The target is a DUF2116 family Zn-ribbon domain-containing protein from Bacteroidota.

Target sequence: MPSQTQPCKHCGRAVKGRTDKRFCNDGCRNQYHNLRNSCQNNYMRQVNHLLQKNRRILAALFIGASRNKTIVHQQLADQGYQFRYYTHETKTQDGPAKFCYEYGYLPLEGDVLLILHQPSVESTIFAG

Starting minibinder sequence: QKRSKEEEERLRREDLKNLIYLIRYVFKRALKKYKEKGGGSIKELIAYIIRVTKKLIRIYLQLQ

Predicted structure:
Amino acid sequence: MPSQTQPCKHCGRAVKGRTDKRFCNDGCRNQYHNLRNSCQNNYMRQVNHLLQKNRRILAALFIGASRNKTIVHQQLADQGYQFRYYTHETKTQDGPAKFCYEYGYLPLEGDVLLILHQPSVESTIFAG
Amino acid sequence: QKRSKEEEERLRREDLKNLIYLIRYVFKRALKKYKEKGGGSIKELIAYIIRVTKKLIRIYLQLQ
């Protein structure tokens, strides 16, 4: 079979040669990868911004006047909390808790939430 | 970090206020859902309220 043409991944022009050739030249290849990396970085920044916003909301509720950090779900929602985004879950005796970095919440029955603070590994070592 | 006795007492009062608020909230919400379903088992409603109230009290005591 003679050589095949495939579209360049960056510019879309026909690329002649072996079937594994995906770019017109080094310029198109570099621009494709640079654009892809930039888009990925923008997405990660957007997600981290939401996580940081969630963290600030939880921190403000945790630092409030009461040591009993129990609130209603609507209070968190009213602050603009984005429930889809969290960094990790931790299992507790009352179910899974969801964290945005060191602050999180544990759902309780009745649409009640317990706001939690998980200290750093360093704090755990010195406290132990 | 140490707190004064006065600050500890204020925090305990705030914690108790919050606990009472949450128990009232759970009761009101459970009653609202019971009415929305057109009634149902009152025994199950009472059991639910007692169970959640016990959990809220337990958590309150653990945080003291």

All structures and binding effects described here were computed, and none is an experimental result.

## Step 1

The binder edits Y48→D and Y60→L, both in helix 2, ranked lower than the starting design, which remained the reference. Neither design could be placed reliably on the target, so contacts could not explain the difference.

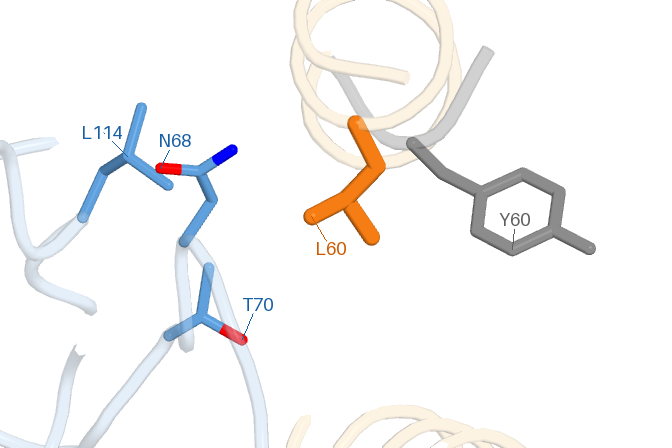
Y60→L with target N68, T70 and L114; close-ups show the old side chain in gray, the new one in orange and target residues in blue. Only one of the repeated predictions is pictured each time, with dashes for its possible hydrogen bonds; some don't hold up in repeat predictions, and the text doesn't count them.

## Step 2

R12→Y in helix 1 and R51→E in helix 2 had a negative predicted effect and were dropped. The pair made the binder less positively charged, but its placement was still too uncertain to suggest a cause.

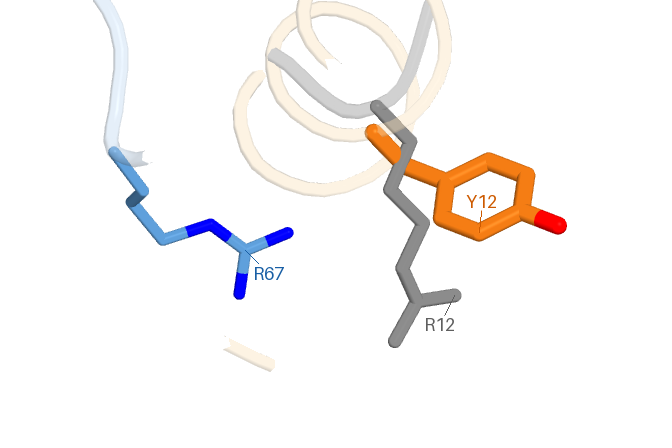
R12→Y with target R67.

## Step 3

With L11→I and R58→M, predicted binding was far stronger, and this design became the reference. A credible complex appeared for the first time. Yet binder I11 only grazed target R67, and M58 had no consistent partner, so their own contacts did not account for the gain.

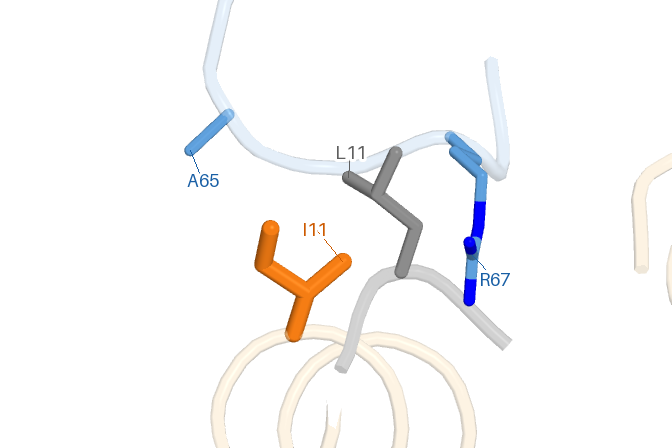
L11→I with target A65 and R67.

## Step 4

L22→V and L63→Q ranked higher and were carried forward. The smaller binder V22 stayed against target V112 but gave up T70 and I71. Binder Q63 lay against target R67 and N68, as leucine had, and added a hydrogen bond to the K69 backbone. Binder N18 also bonded to the backbone of target N68, and Y60 settled against that residue. Better polar pairing with this loop may have helped, though neither edit was tested alone.

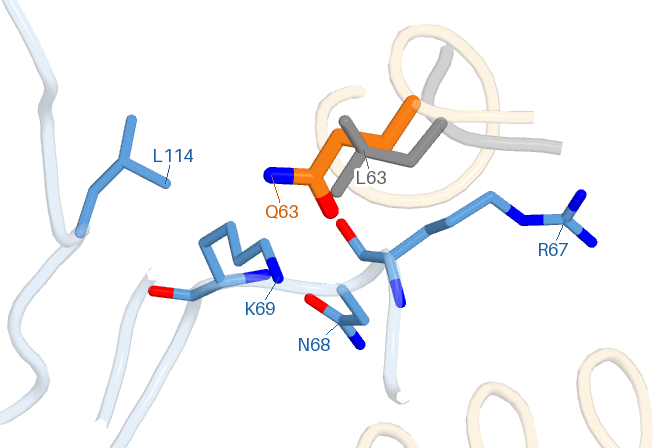
L63→Q with target R67, N68, K69 and L114.

## Step 5

D15→L with Y48→I was far inferior by the score and was discarded. Binder D15 had formed a salt bridge with target R67 and hydrogen bonds to S66 and the backbone of R67 and N68. Leucine kept only a nonpolar contact with N68. Binder I48 lost the tyrosine's bond to the target G110 backbone, and binder N18, Y21 and Y60 also lost contacts. Giving up polar links on both helices plausibly contributed.

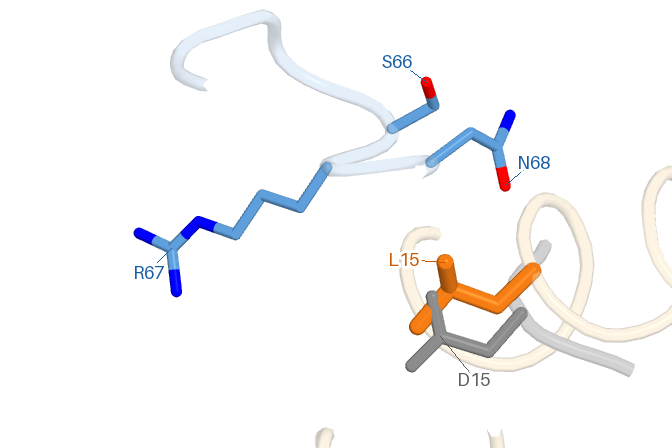
D15→L with target S66, R67 and N68.

## Step 6

Predicted binding was much weaker after E8→Y and R51→N, so the reference stood. Binder E8 had paired with the positive target R67, and binder R51 with the negative target E109. The neutral replacements formed neither salt bridge. That was a likely cost, but it could not be divided between the edits.

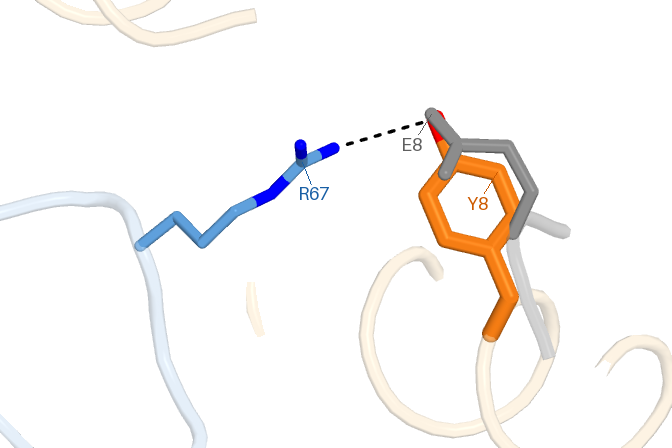
E8→Y with target R67.

## Step 7

D15→S and V52→I left the ranking about level and were not adopted. Binder S15 retained a hydrogen bond to the target R67 backbone, while I52 rested against target E109 as valine had. The aspartate's salt bridge and binder Y48's bond to target G110 both disappeared, suggesting that neither was indispensable.

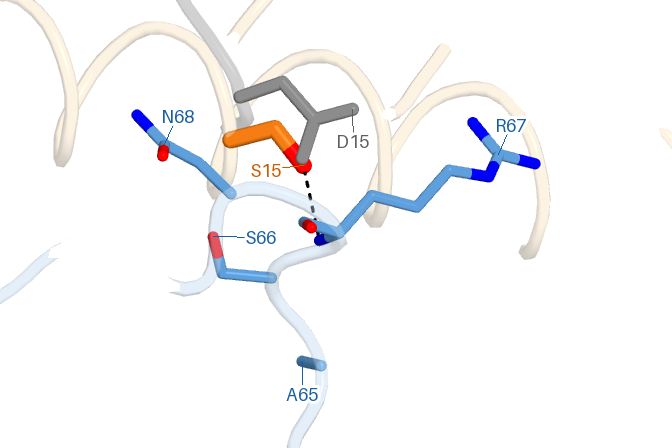
D15→S with target A65, S66, R67 and N68.

## Step 8

The predicted effect of Y25→I and R29→D was negative, and both were set aside. Binder I25 still met target V72, although binder Y21 lost its contact there. At binder position 29, a salt bridge with target D111 gave way to two acids close together. Repulsion and poorer coverage of V72 were both possible causes.

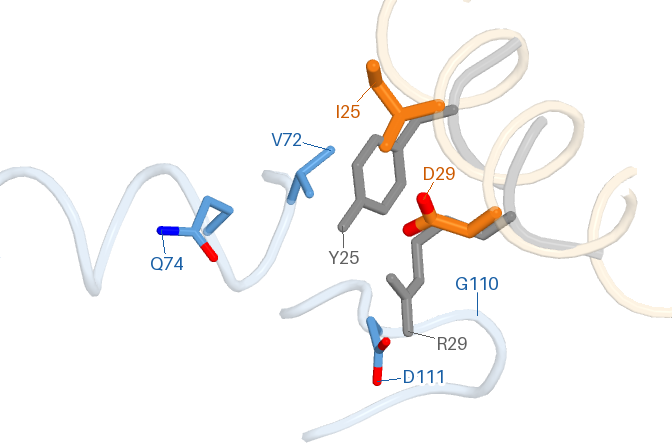
Y25→I and R29→D with target V72, Q74, G110 and D111.

## Step 9

Y48→V and Y60→M ranked far below the reference and were rejected. Binder V48 could not make the tyrosine's hydrogen bond to target G110 and only brushed E109. Binder M60 had little of the former contact with target N68. New contacts from binder V22, L56 and Q63 did not compensate. As in step 5, a shorter, branched residue at 48 may have lacked the necessary reach.

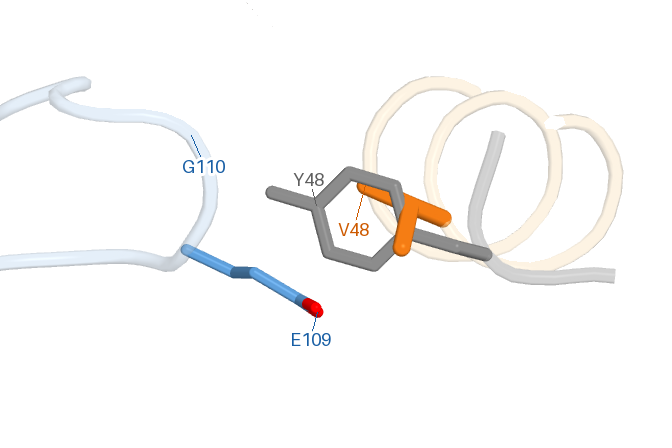
Y48→V with target E109 and G110.

## Step 10

V26→R with Y60→V gave far weaker predicted binding and was not kept. The model no longer found a dependable binding position. Binder V26 had sat lightly against target G110 and V112, where a long, charged arginine might not fit. Shortening binder Y60, which had leaned on target N68, could also have contributed.

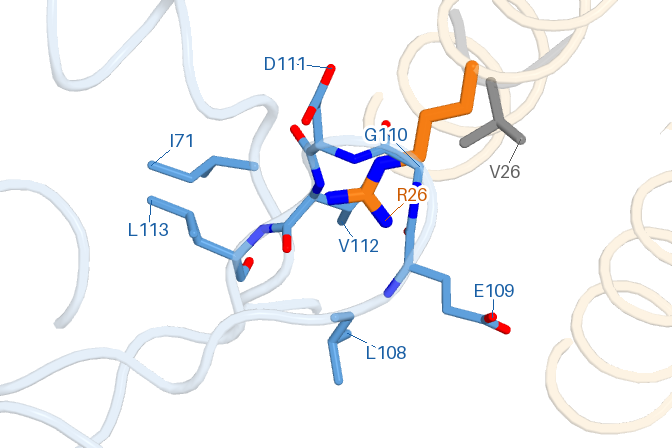
V26→R, with the variant laid onto the earlier design's pose, beside target I71 and L108 through L113.

## Step 11

By the score, N18→H and L56→R were far inferior, leaving the reference unchanged. The binder's placement again became uncertain. Its N18 amide had hydrogen-bonded to the backbone of target N68 and T70, a geometry histidine might not reproduce. Its L56 had lain near target T70, L108 and V112, a largely nonpolar strand surface probably ill suited to a charge.

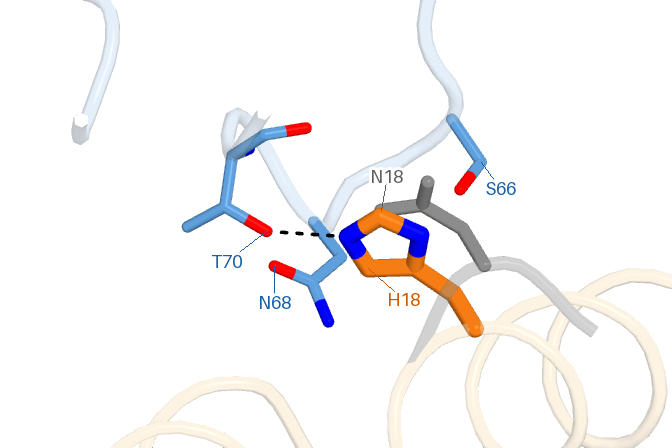
N18→H with target S66, N68 and T70.

## Step 12

Y21→W and V52→K had a large negative predicted effect and were discarded. No trustworthy complex emerged. Binder Y21 had rested against target V72, and binder V52 against target E109. Added bulk at either site may have disturbed the fit, even though lysine offered a charge opposite to that of E109.

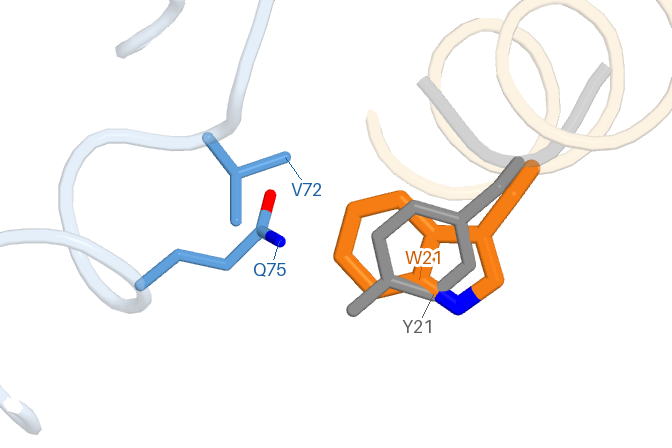
Y21→W, with the variant laid onto the earlier design's pose, beside target V72 and Q75.

## Step 13

E8→D and L19→F made little predicted difference, and the reference stayed. The shorter binder D8 lost the salt bridge to target R67, while F19, like leucine, only skimmed target N68. Binder Y25 and R29 gained contacts with target D111 and G110, respectively. The position 8 bridge thus looked expendable, hinting that step 6 had suffered more from losing R51 or introducing tyrosine.

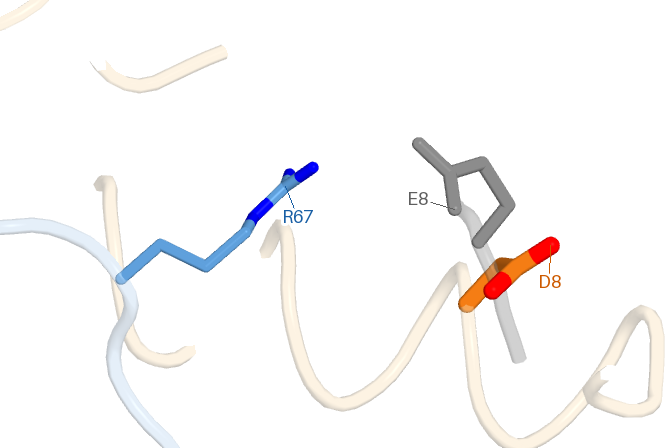
E8→D with target R67.

## Step 14

D15→N together with V22→A ranked far lower and was dropped. The binder could no longer be positioned with confidence. Asparagine removed the charge facing target R67, but the neutral serine in step 7 had been tolerated. Trimming binder V22, which had touched target V112, may therefore have mattered more, though the edits were not separated.

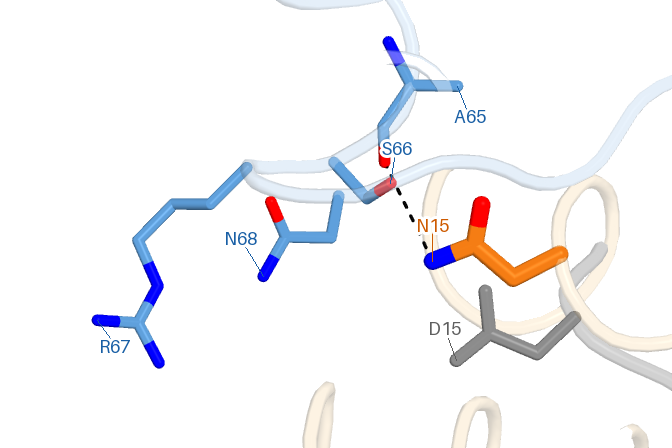
D15→N with target A65, S66, R67 and N68.

## Step 15

I23→L and Y48→F were superior by the score and formed the new reference. Binder position 23 had no stable target contact before or after. Binder F48 traded the hydroxyl's hydrogen bond for packing against target G110, whose lack of a side chain lets a ring approach closely. Binder R51 and L56 also gained packing with target E109 and T70, respectively. Alongside steps 5 and 9, this suggested that the ring mattered more than its hydroxyl, although L23 could have helped indirectly.

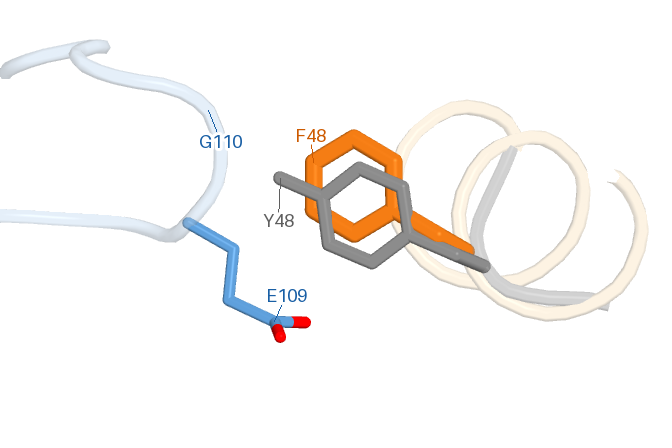
Y48→F with target E109 and G110.

## Step 16

Predicted binding weakened with R12→K and Q64→F, and neither was retained. Binder position 12 stayed at the fringe of target R67. At the binder's C-terminus, F64 lay against R67 but could not make the glutamine's hydrogen bond. That exchange was the more visible change and a plausible cause.

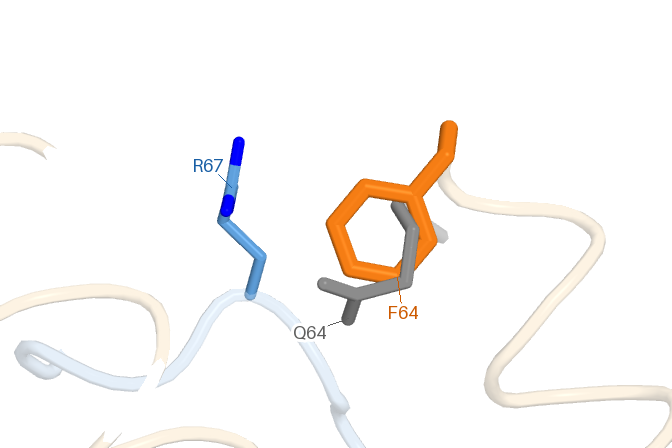
Q64→F with target R67.

## Step 17

D15→Q and K55→R ranked about even with the reference, which was kept. Binder Q15 replaced the aspartate's network with a hydrogen bond to the target S66 backbone, and R55 preserved the salt bridge to target D94. Binder E8 and I11 lost hold of target R67, while N18 rearranged its contacts and I59 reached target L114. These shifts may have offset one another.

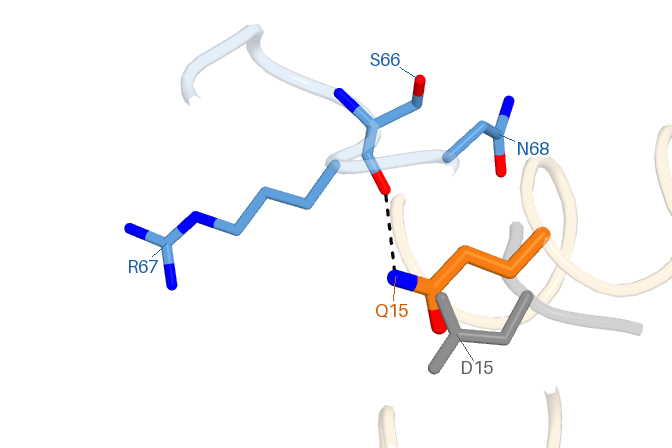
D15→Q with target S66, R67 and N68.

## Step 18

L19→A with K55→R had a negative predicted effect and was not carried forward. Binder R55 still paired with target D94, and A19 remained marginal to target N68, so the contacts offered no explanation. Since R55 had been tolerated in step 17, suspicion fell tentatively on alanine, which may have supported the binder's own fold less well.

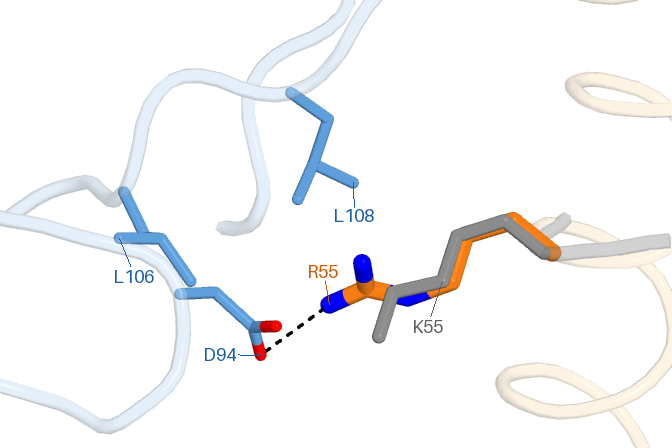
K55→R with target D94, L106 and L108.

## Step 19

K2→P and R29→N left predicted binding essentially unchanged and were not adopted. Binder position 2 had no lasting target contact in either form. Binder N29 lost the salt bridge and only grazed target D111. That bridge appeared optional, so step 8 more likely reflected the added acid or the loss of binder Y25.

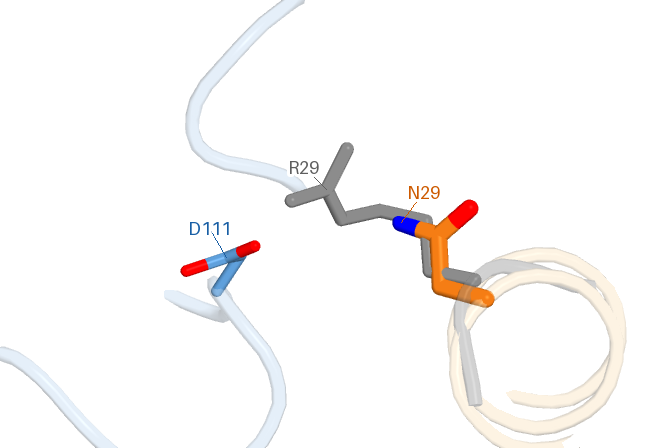
R29→N with target D111.

## What the predictions favor

The best design came from step 15 and carried L11→I, L22→V, I23→L, Y48→F, R58→M and L63→Q. It ranked far above the start and had a confidently modelled interface.

Final sequence: QKRSKEEEERIRREDLKNLIYVLRYVFKRALKKYKEKGGGSIKELIAFIIRVTKKLIMIYLQQQ

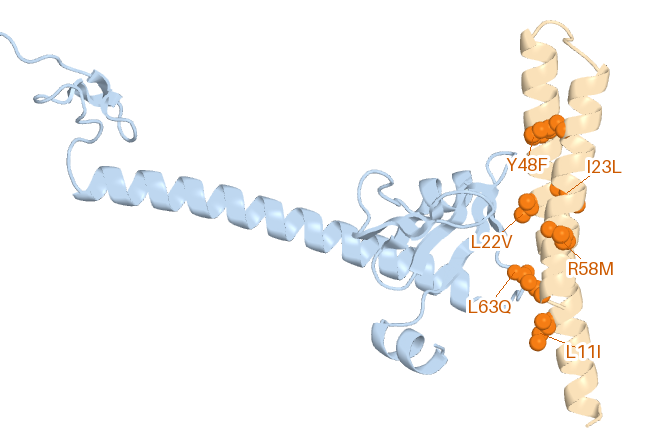
The whole final complex, with the target in pale blue, the binder in pale orange and side chains that differ from the start as orange spheres.

Along the target's S66–K69 loop, the predictions favor hydrogen-bonding side chains: binder D15, N18, Q63 and Q64. Position 15 also tolerated serine or glutamine. Binder E8 and I11 added contacts with target R67 but appeared less critical.

Over the target's strand residues T70, I71, V72 and V112, they favor nonpolar packing, supplied by binder Y21, V22, Y25, L56 and I59. At target E109 and G110, they favor an aromatic ring at binder position 48, with compact V26 and V52 alongside. Basic binder residues complemented the target's acids: R51 paired with E109, K55 with D94 and, less importantly, R29 with D111.

Because edits came in pairs, the cautions for individual binder positions are inferences. The predictions argue against an acid at 29, loss of the positive charge at 51, and long basic residues at 26, 52 or 56. They also disfavor leucine or asparagine at 15, histidine at 18, tryptophan at 21, alanine at 19 or 22, phenylalanine at 64, and removal of the aromatic rings at 25, 48 or 60.